# Fitting a nanobody to a molybdopterin-binding domain

The target is an oxidoreductase molybdopterin-binding domain-containing protein from Nitrospiraceae, possibly just one domain of it.

Target sequence: MQSLYFTRKTLTQLPSAHQVFELPTLMPGMNVRGVKLQALLDVVTLNVGADHVTFESQDGKFSACLTIKQAADFGILVYEQDGASFPSERGGPFRLVTPGLGDLCANVKQVGRVIFSKGLIPDSRPPQACPEKE

Starting nanobody: DVQLVESGGGLVQAGGSLGLSCAASGTISDIPRMGWYRQAPGKQREMVATSNKFGSTNYADSAKGRFTISRDNAKNTVYLQMNSLKPEDTAVYYCNYLRLRRTGPLEDYWGQGTQVTVSS

The predicted pose of the binder on its target:
């Protein structure tokens, strides 16, 4: 397993084509900034055979394990509101959302660890923790 | 540290072809994302083509169908084959290497650039 750590500065420097400046379904009317996980996954150095990524909350009480393809296709890491760090009351400083992933939604507030693995790691997603069901 | 060395630039007639190469050296464990950018006089630097470690490629609209990015991971080298060149392709072409290791900042490395001039 391989842990990844990053800062708001790191995320802001990822290619502009992958920056997201609105989330109309999950955060309507909010001036937020996030980045598609594709941009992060493009640049990380990974151990051979890594095919899953797990996002874990700072307190360790919640985690979501995704395939790298699911994370790349659907993942957005929200890190800014109104030009400042994403606020803690909304799940900042880093919040994972996966709009469009359907019933396999992941919504990890206060992301503390990002862990790459070969194979699935059991996660702690309870059914009611998927707020973006359509 | 990572150093990037571009080669292959030069003067070519409109409609011609040119191949660029960029060799990466230094502290390299893999090649996560490399790409080609260009800057024409008086313009902002723009993306031309990128390649990631999963084999995915991305092209600017101006390059689609004419340019091909490829990579040789064993040589830590990325290539740009440019066909059907036009005078508006005249620019300095830069190689870019972008990497995020487990801990530390986003590492953004650029070559010195190679001039491509397309005469009409």

The target's site centers on the helical residues Asp42 and Val43 and the loop from Val44 to Leu46, with a nearby patch running from Thr10 to Pro15. The binder meets it with three loops, CDR1, CDR2 and CDR3. Numbering is sequential along each chain, not by an antibody scheme.

All structures here are modeled, and every verdict on binding is computed from the interface, not measured. Each variant is built on and compared with the reference, the best design so far.

## CDR3 and its CDR2 neighbors

What does Pro105→Thr do in the binder's CDR3?

Prediction: Binding is essentially unchanged, so the starting design remains the reference. Neither side chain holds a steady target contact. Binder Gly104 gains a backbone hydrogen bond to target Thr10, while binder Leu100 loses one to target Thr45, possibly an even trade.

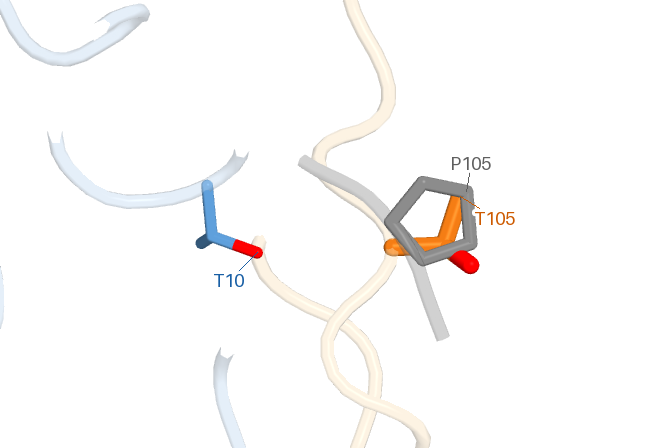
Pro105→Thr near target Thr10, with the old side chain gray, the new one orange and the target blue. Throughout, dashed lines are the polar contacts of just the one model drawn; the text follows the consensus of the predictions, so the two can differ.

How does Lys53→Arg in CDR2 fare alongside Leu98→Ile and Leu106→Phe in CDR3?

Prediction: The combination is expected to hurt. In the reference, Lys53 hydrogen-bonds to the backbone of target Val44, and both leucines rest against target Val43. The variant cannot be placed reliably, so no single swap can be blamed.

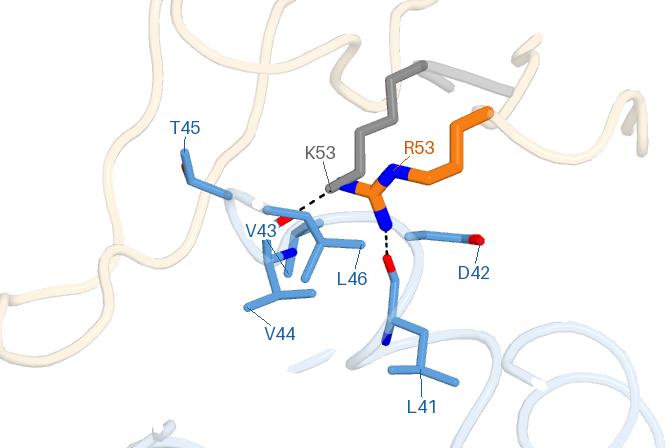
Lys53→Arg beside target residues Leu41 through Leu46.

What about Leu106→Gln alone?

Prediction: Modeled binding is reduced. Leu106 lies against target Gln13, Leu14 and Val43, whereas the glutamine variant has no dependable binding arrangement. A polar amide may be costly to bury on this largely nonpolar patch.

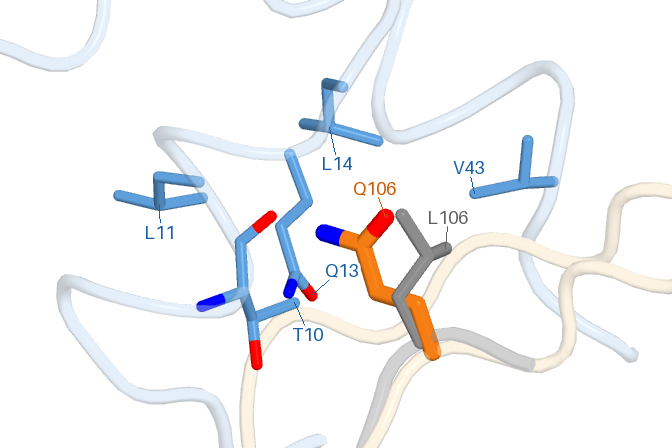
Leu106→Gln overlaid on the reference pose, near target Gln13, Leu14 and Val43.

What happens when CDR3 takes Leu98→Met, Arg99→Ile and Leu106→Thr?

Prediction: The calculation disfavors the set. Originally, Leu98 touches target Pro15 and Val43, and Arg99 meets target Thr45. The new contacts are uncertain. Threonine may be too short to replace Leu106, but its effect is not isolated.

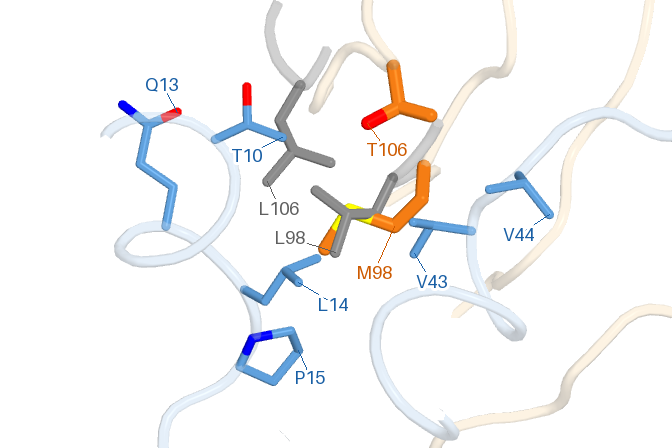
Leu106→Thr and Leu98→Met overlaid on the reference pose, near target Leu14, Pro15 and Val43.

How do Phe54→Glu in CDR2 and Leu98→Tyr and Leu100→Tyr in CDR3 work together?

Prediction: They are expected to diminish binding. In the reference, Phe54 contacts target Ile68, while Leu100 nestles among target Leu4, Thr10, Val43 and Val44. No trustworthy complex emerges for the variant. The tyrosines could crowd these spaces, or glutamate could be a poor substitute for a nonpolar ring.

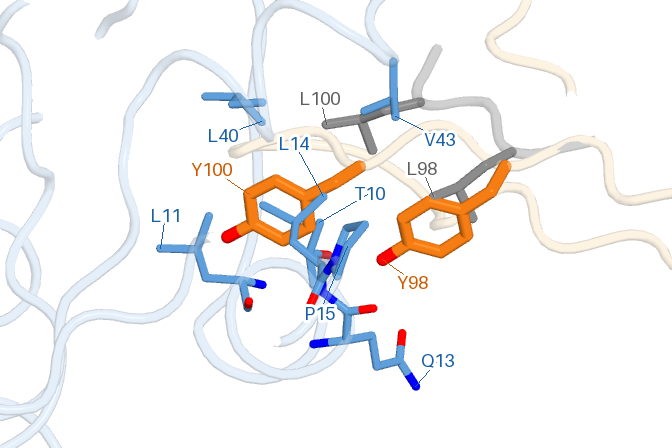
Leu100→Tyr and Leu98→Tyr overlaid on the reference pose, near target Thr10, Pro15 and Val43.

## CDR2, CDR1 and the Val44 to Leu46 loop

What does Phe54→Tyr do on its own?

Prediction: The swap is expected to help, and this variant becomes the reference. The ring trades target Ile68 for Leu46, and the residue now hydrogen-bonds to the backbone of target Val44 and Leu46. Loops often leave backbone groups available, which plausibly suits tyrosine's hydroxyl. Nearby, binder Asp30 gains a hydrogen bond to target Thr45, while binder Lys53 loses its bond to target Val44.

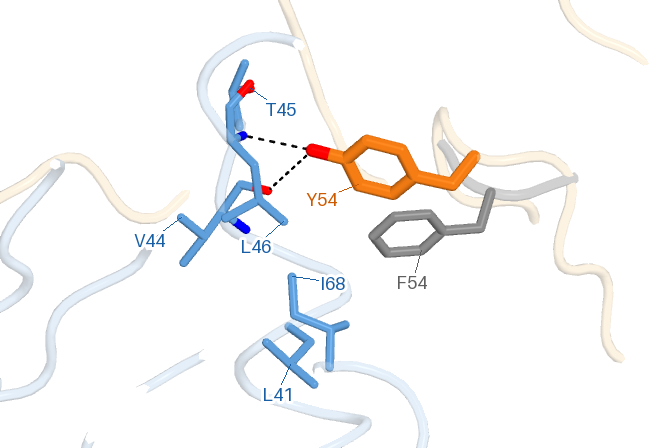
Phe54→Tyr with target Val44, Leu46 and Ile68.

What follows from Ile31→Ser and Pro32→Gly in CDR1, plus Ser56→Arg in CDR2?

Prediction: Computed binding is sharply reduced. Of the original residues, only Pro32 steadily touches the target, at Val43 and Val44. Exchanging rigid proline for flexible glycine may loosen CDR1, though the variant's placement is too uncertain to confirm this.

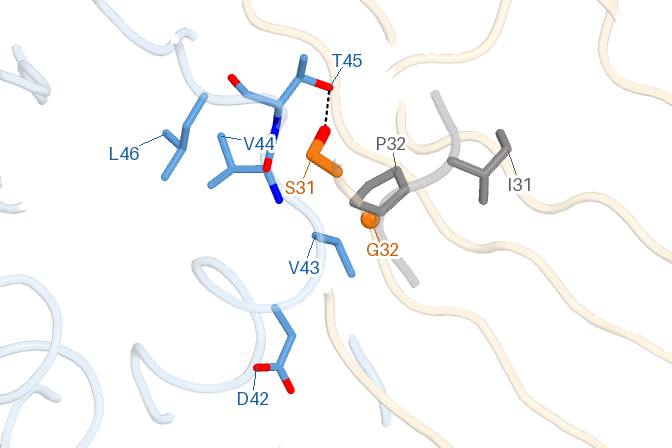
Pro32→Gly and Ile31→Ser beside target residues Asp42 through Leu46.

What about one swap in each loop: Asp30→Glu, Tyr54→Gln and Gly104→Tyr?

Prediction: This variant is strongly disfavored, and the model finds no convincing fit. In the reference, Asp30 hydrogen-bonds to target Thr45 and Tyr54 to the flanking backbone, while Gly104 has no steady partner. Disturbing those bonds or restricting the CDR3 backbone could each contribute.

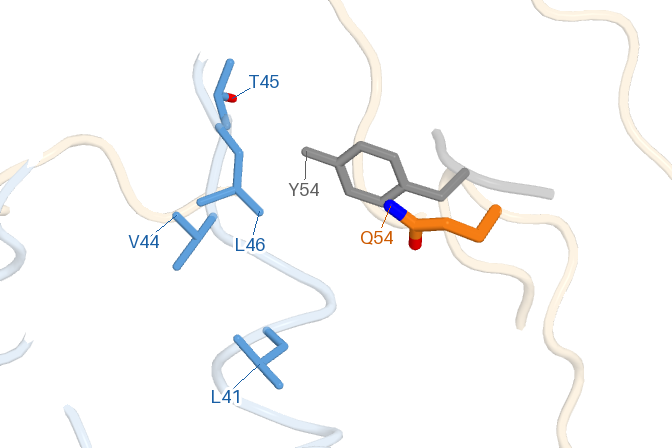
Tyr54→Gln near target Leu41, Val44, Thr45 and Leu46.

## CDR2 and the helical edge

How does Ser56→Arg fare by itself?

Prediction: It is expected to be harmful. Where serine has no steady contact, arginine hydrogen-bonds to target Gln38 and forms a salt bridge with target Asp73. However, binder Tyr54 loses its bond to target Val44, and binder Lys53 leaves target Thr45. These losses may outweigh the attractive new pairing.

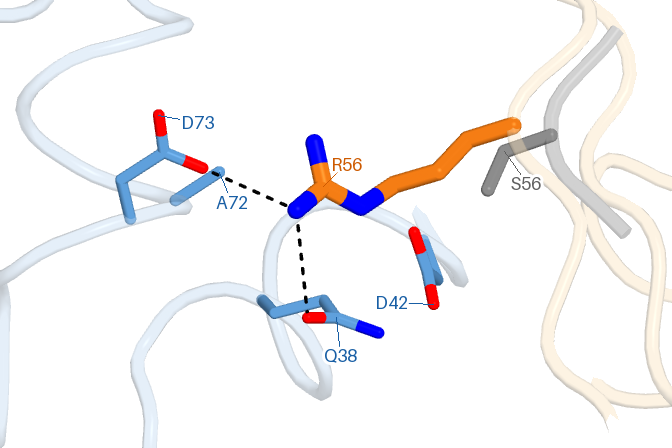
Ser56→Arg with target Gln38, Asp42, Ala72 and Asp73.

What if Ser56→Arg comes with Ile31→Ser and Lys53→Tyr?

Prediction: Modeled binding is improved, and all three swaps enter the reference. Ser31 touches target Thr45 and makes a backbone hydrogen bond to it, taking over from binder Asp30. Arg56 pairs with target Asp73 and lies against Gln38 and Ala72, despite the positive charge of target Lys69 nearby. Tyr53 holds no steady contact. Since Arg56 alone is disfavored, one or both companion swaps appear to matter.

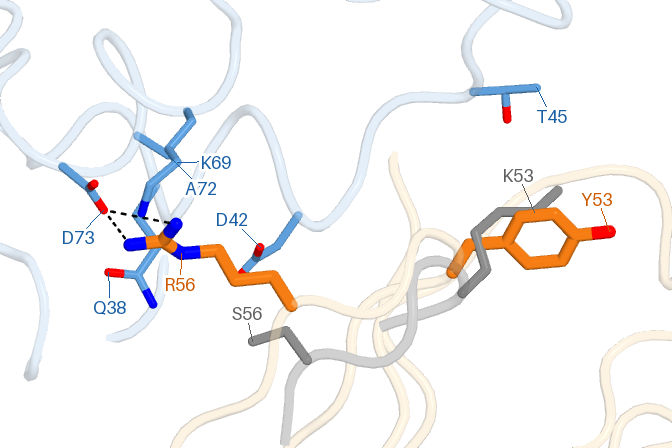
Ser56→Arg and Lys53→Tyr with target Gln38, Thr45, Lys69 and Asp73.

What does Tyr54→Arg do in this setting?

Prediction: The swap is expected to diminish binding. Tyrosine both leans on target Leu46 and bonds to its backbone, but arginine only grazes it. Binder Ser31 also loses its hold on target Thr45. A flexible, charged chain seems a poor replacement for a ring with a polar tip.

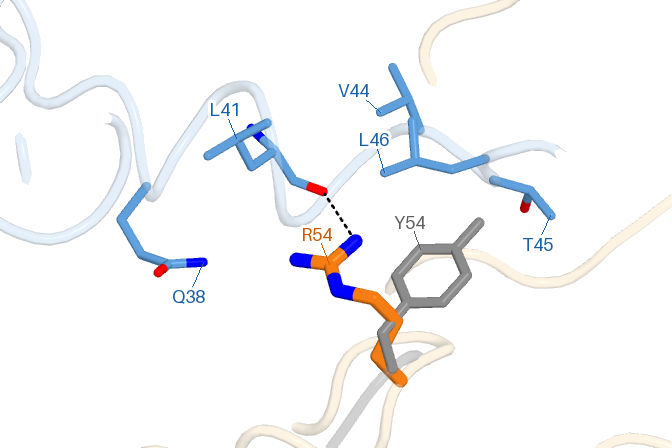
Tyr54→Arg near target Val44, Thr45 and Leu46.

## Around target Asp42 and Val43

What comes of Pro32→Ala and Arg33→Val in CDR1, with Arg99→Tyr in CDR3?

Prediction: The trio is expected to hurt badly. In the reference, Arg33 rests against target Asp42, while Pro32 and Arg99 only brush the target. Removing a positive side chain beside that acid is one possible cause, but the variant gives no reliable structure to check.

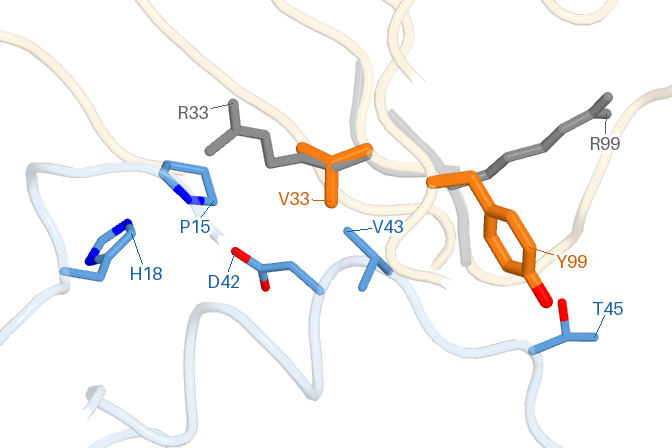
Arg33→Val and Arg99→Tyr overlaid on the reference pose, near target His18, Asp42 and Val43.

How does CDR3 respond to Leu106→Met?

Prediction: Computed binding is greatly reduced. Leucine's fit against target Gln13, Leu14 and Val43 gives way to an uncertain complex. Methionine is also nonpolar, so this result and the glutamine variant together suggest that leucine's branched shape matters.

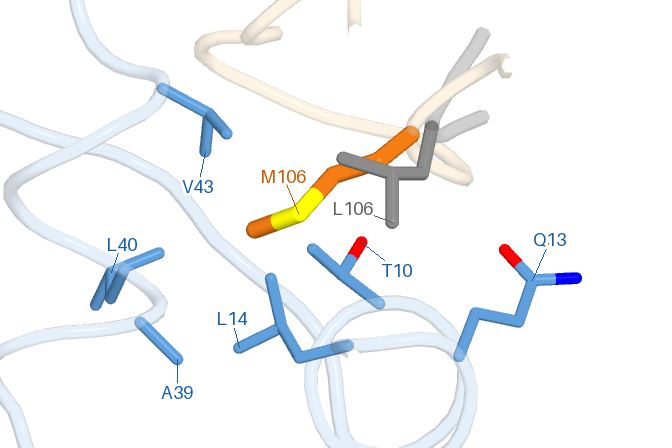
Leu106→Met overlaid on the reference pose, near target Gln13, Leu14 and Val43.

And what about Leu100→Ile in the same loop?

Prediction: The calculation strongly disfavors it. Leu100 touches target Thr10 and Val43 and makes a backbone-to-backbone hydrogen bond with the latter. Isoleucine branches closer to the backbone and might disturb that pairing, although its own contacts cannot be established.

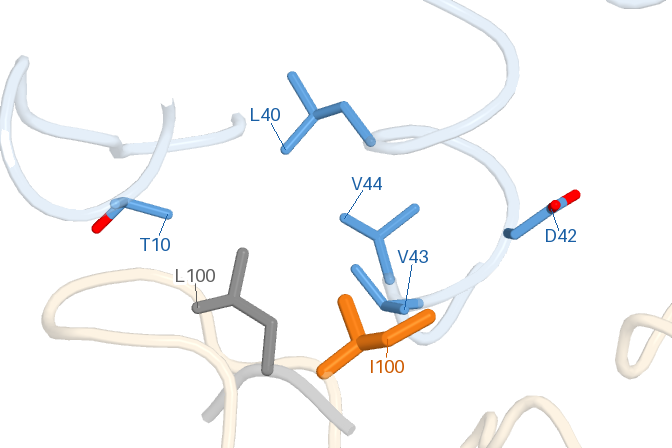
Leu100→Ile overlaid on the reference pose, near target Thr10, Val43 and Val44.

## The middle of CDR3

What is the effect of Arg101→Thr?

Prediction: It is expected to boost binding, and the variant becomes the reference. Neither residue steadily contacts the target. Elsewhere, binder Gly104 gains a backbone hydrogen bond to target Thr10, and binder Leu106 trades target Val43 for Thr10. Threonine may subtly reshape the loop, but no direct contact explains the gain.

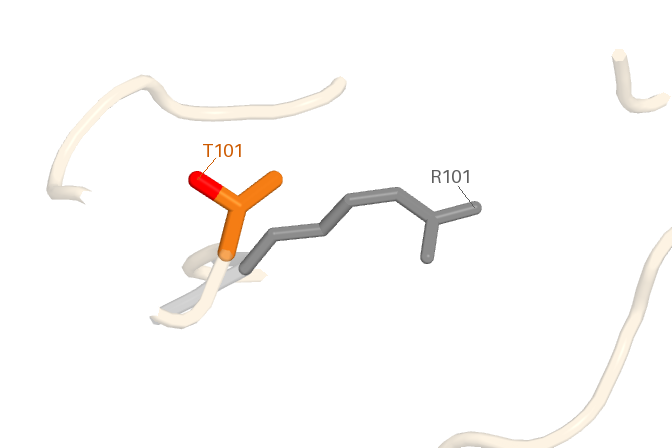
Arg101→Thr, with no target residue close enough to draw.

What is the effect of Arg102→Met next door?

Prediction: Modeled binding is steeply reduced. Arginine only skims target Tyr5, whereas methionine pairs backbones with it and lies against target Gln2, Leu4 and Phe116. Meanwhile, binder Gly104 and Leu106 lose target Thr10, and binder Tyr54 no longer rests on target Leu46. The new contacts may pull the binder away from more valuable ones.

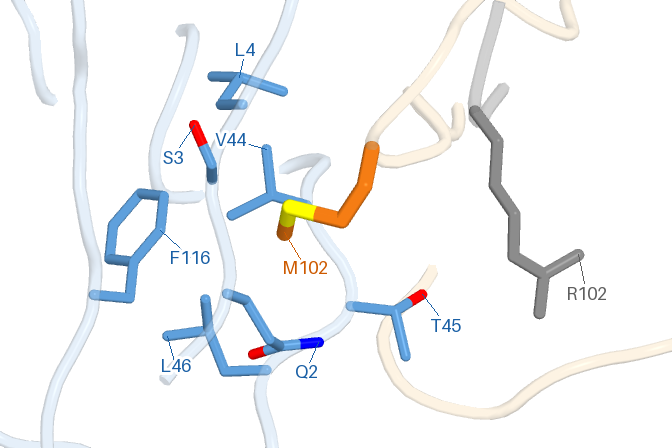
Arg102→Met with target Gln2, Leu4 and Phe116.

## The whole interface

The best design carries Ile31→Ser, Lys53→Tyr, Phe54→Tyr, Ser56→Arg and Arg101→Thr. Its predicted binding is greatly improved over the start, and its interface is modeled with confidence.

Best design: DVQLVESGGGLVQAGGSLGLSCAASGTISDSPRMGWYRQAPGKQREMVATSNYYGRTNYADSAKGRFTISRDNAKNTVYLQMNSLKPEDTAVYYCNYLRLTRTGPLEDYWGQGTQVTVSS

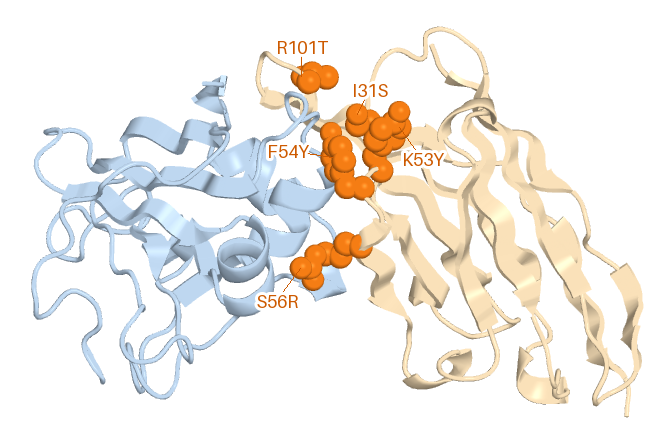
The whole complex, with the target pale blue, the binder pale orange and side chains that differ from the start as orange spheres.

The predictions favor leucines in the binder's CDR3: Leu98 against target Pro15 and Val43, Leu100 against Leu4 and Val43, and Leu106 against Thr10, Gln13 and Leu14. The evidence is firmest at positions 100 and 106, since position 98 never changes alone. Backbone hydrogen bonds from binder Leu100 and Gly104 accompany this packing.

In CDR2, they favor tyrosine at position 54, offering both a ring and a hydrogen bond to target Leu46. Binder Arg33 and Asn52 supply positive and polar partners for target Asp42, though neither is tested singly. Binder Arg56 reaches target Asp73, but is favored only in the combination with Tyr53 and the small Ser31, which meets target Thr45. Back in CDR3, threonine is preferred to arginine at 101, and arginine to methionine at 102.

The calculations argue against reshaping the leucines, even conservatively, against removing the ring at position 54, and against gaining contacts at the edge of the site at the expense of those already in place.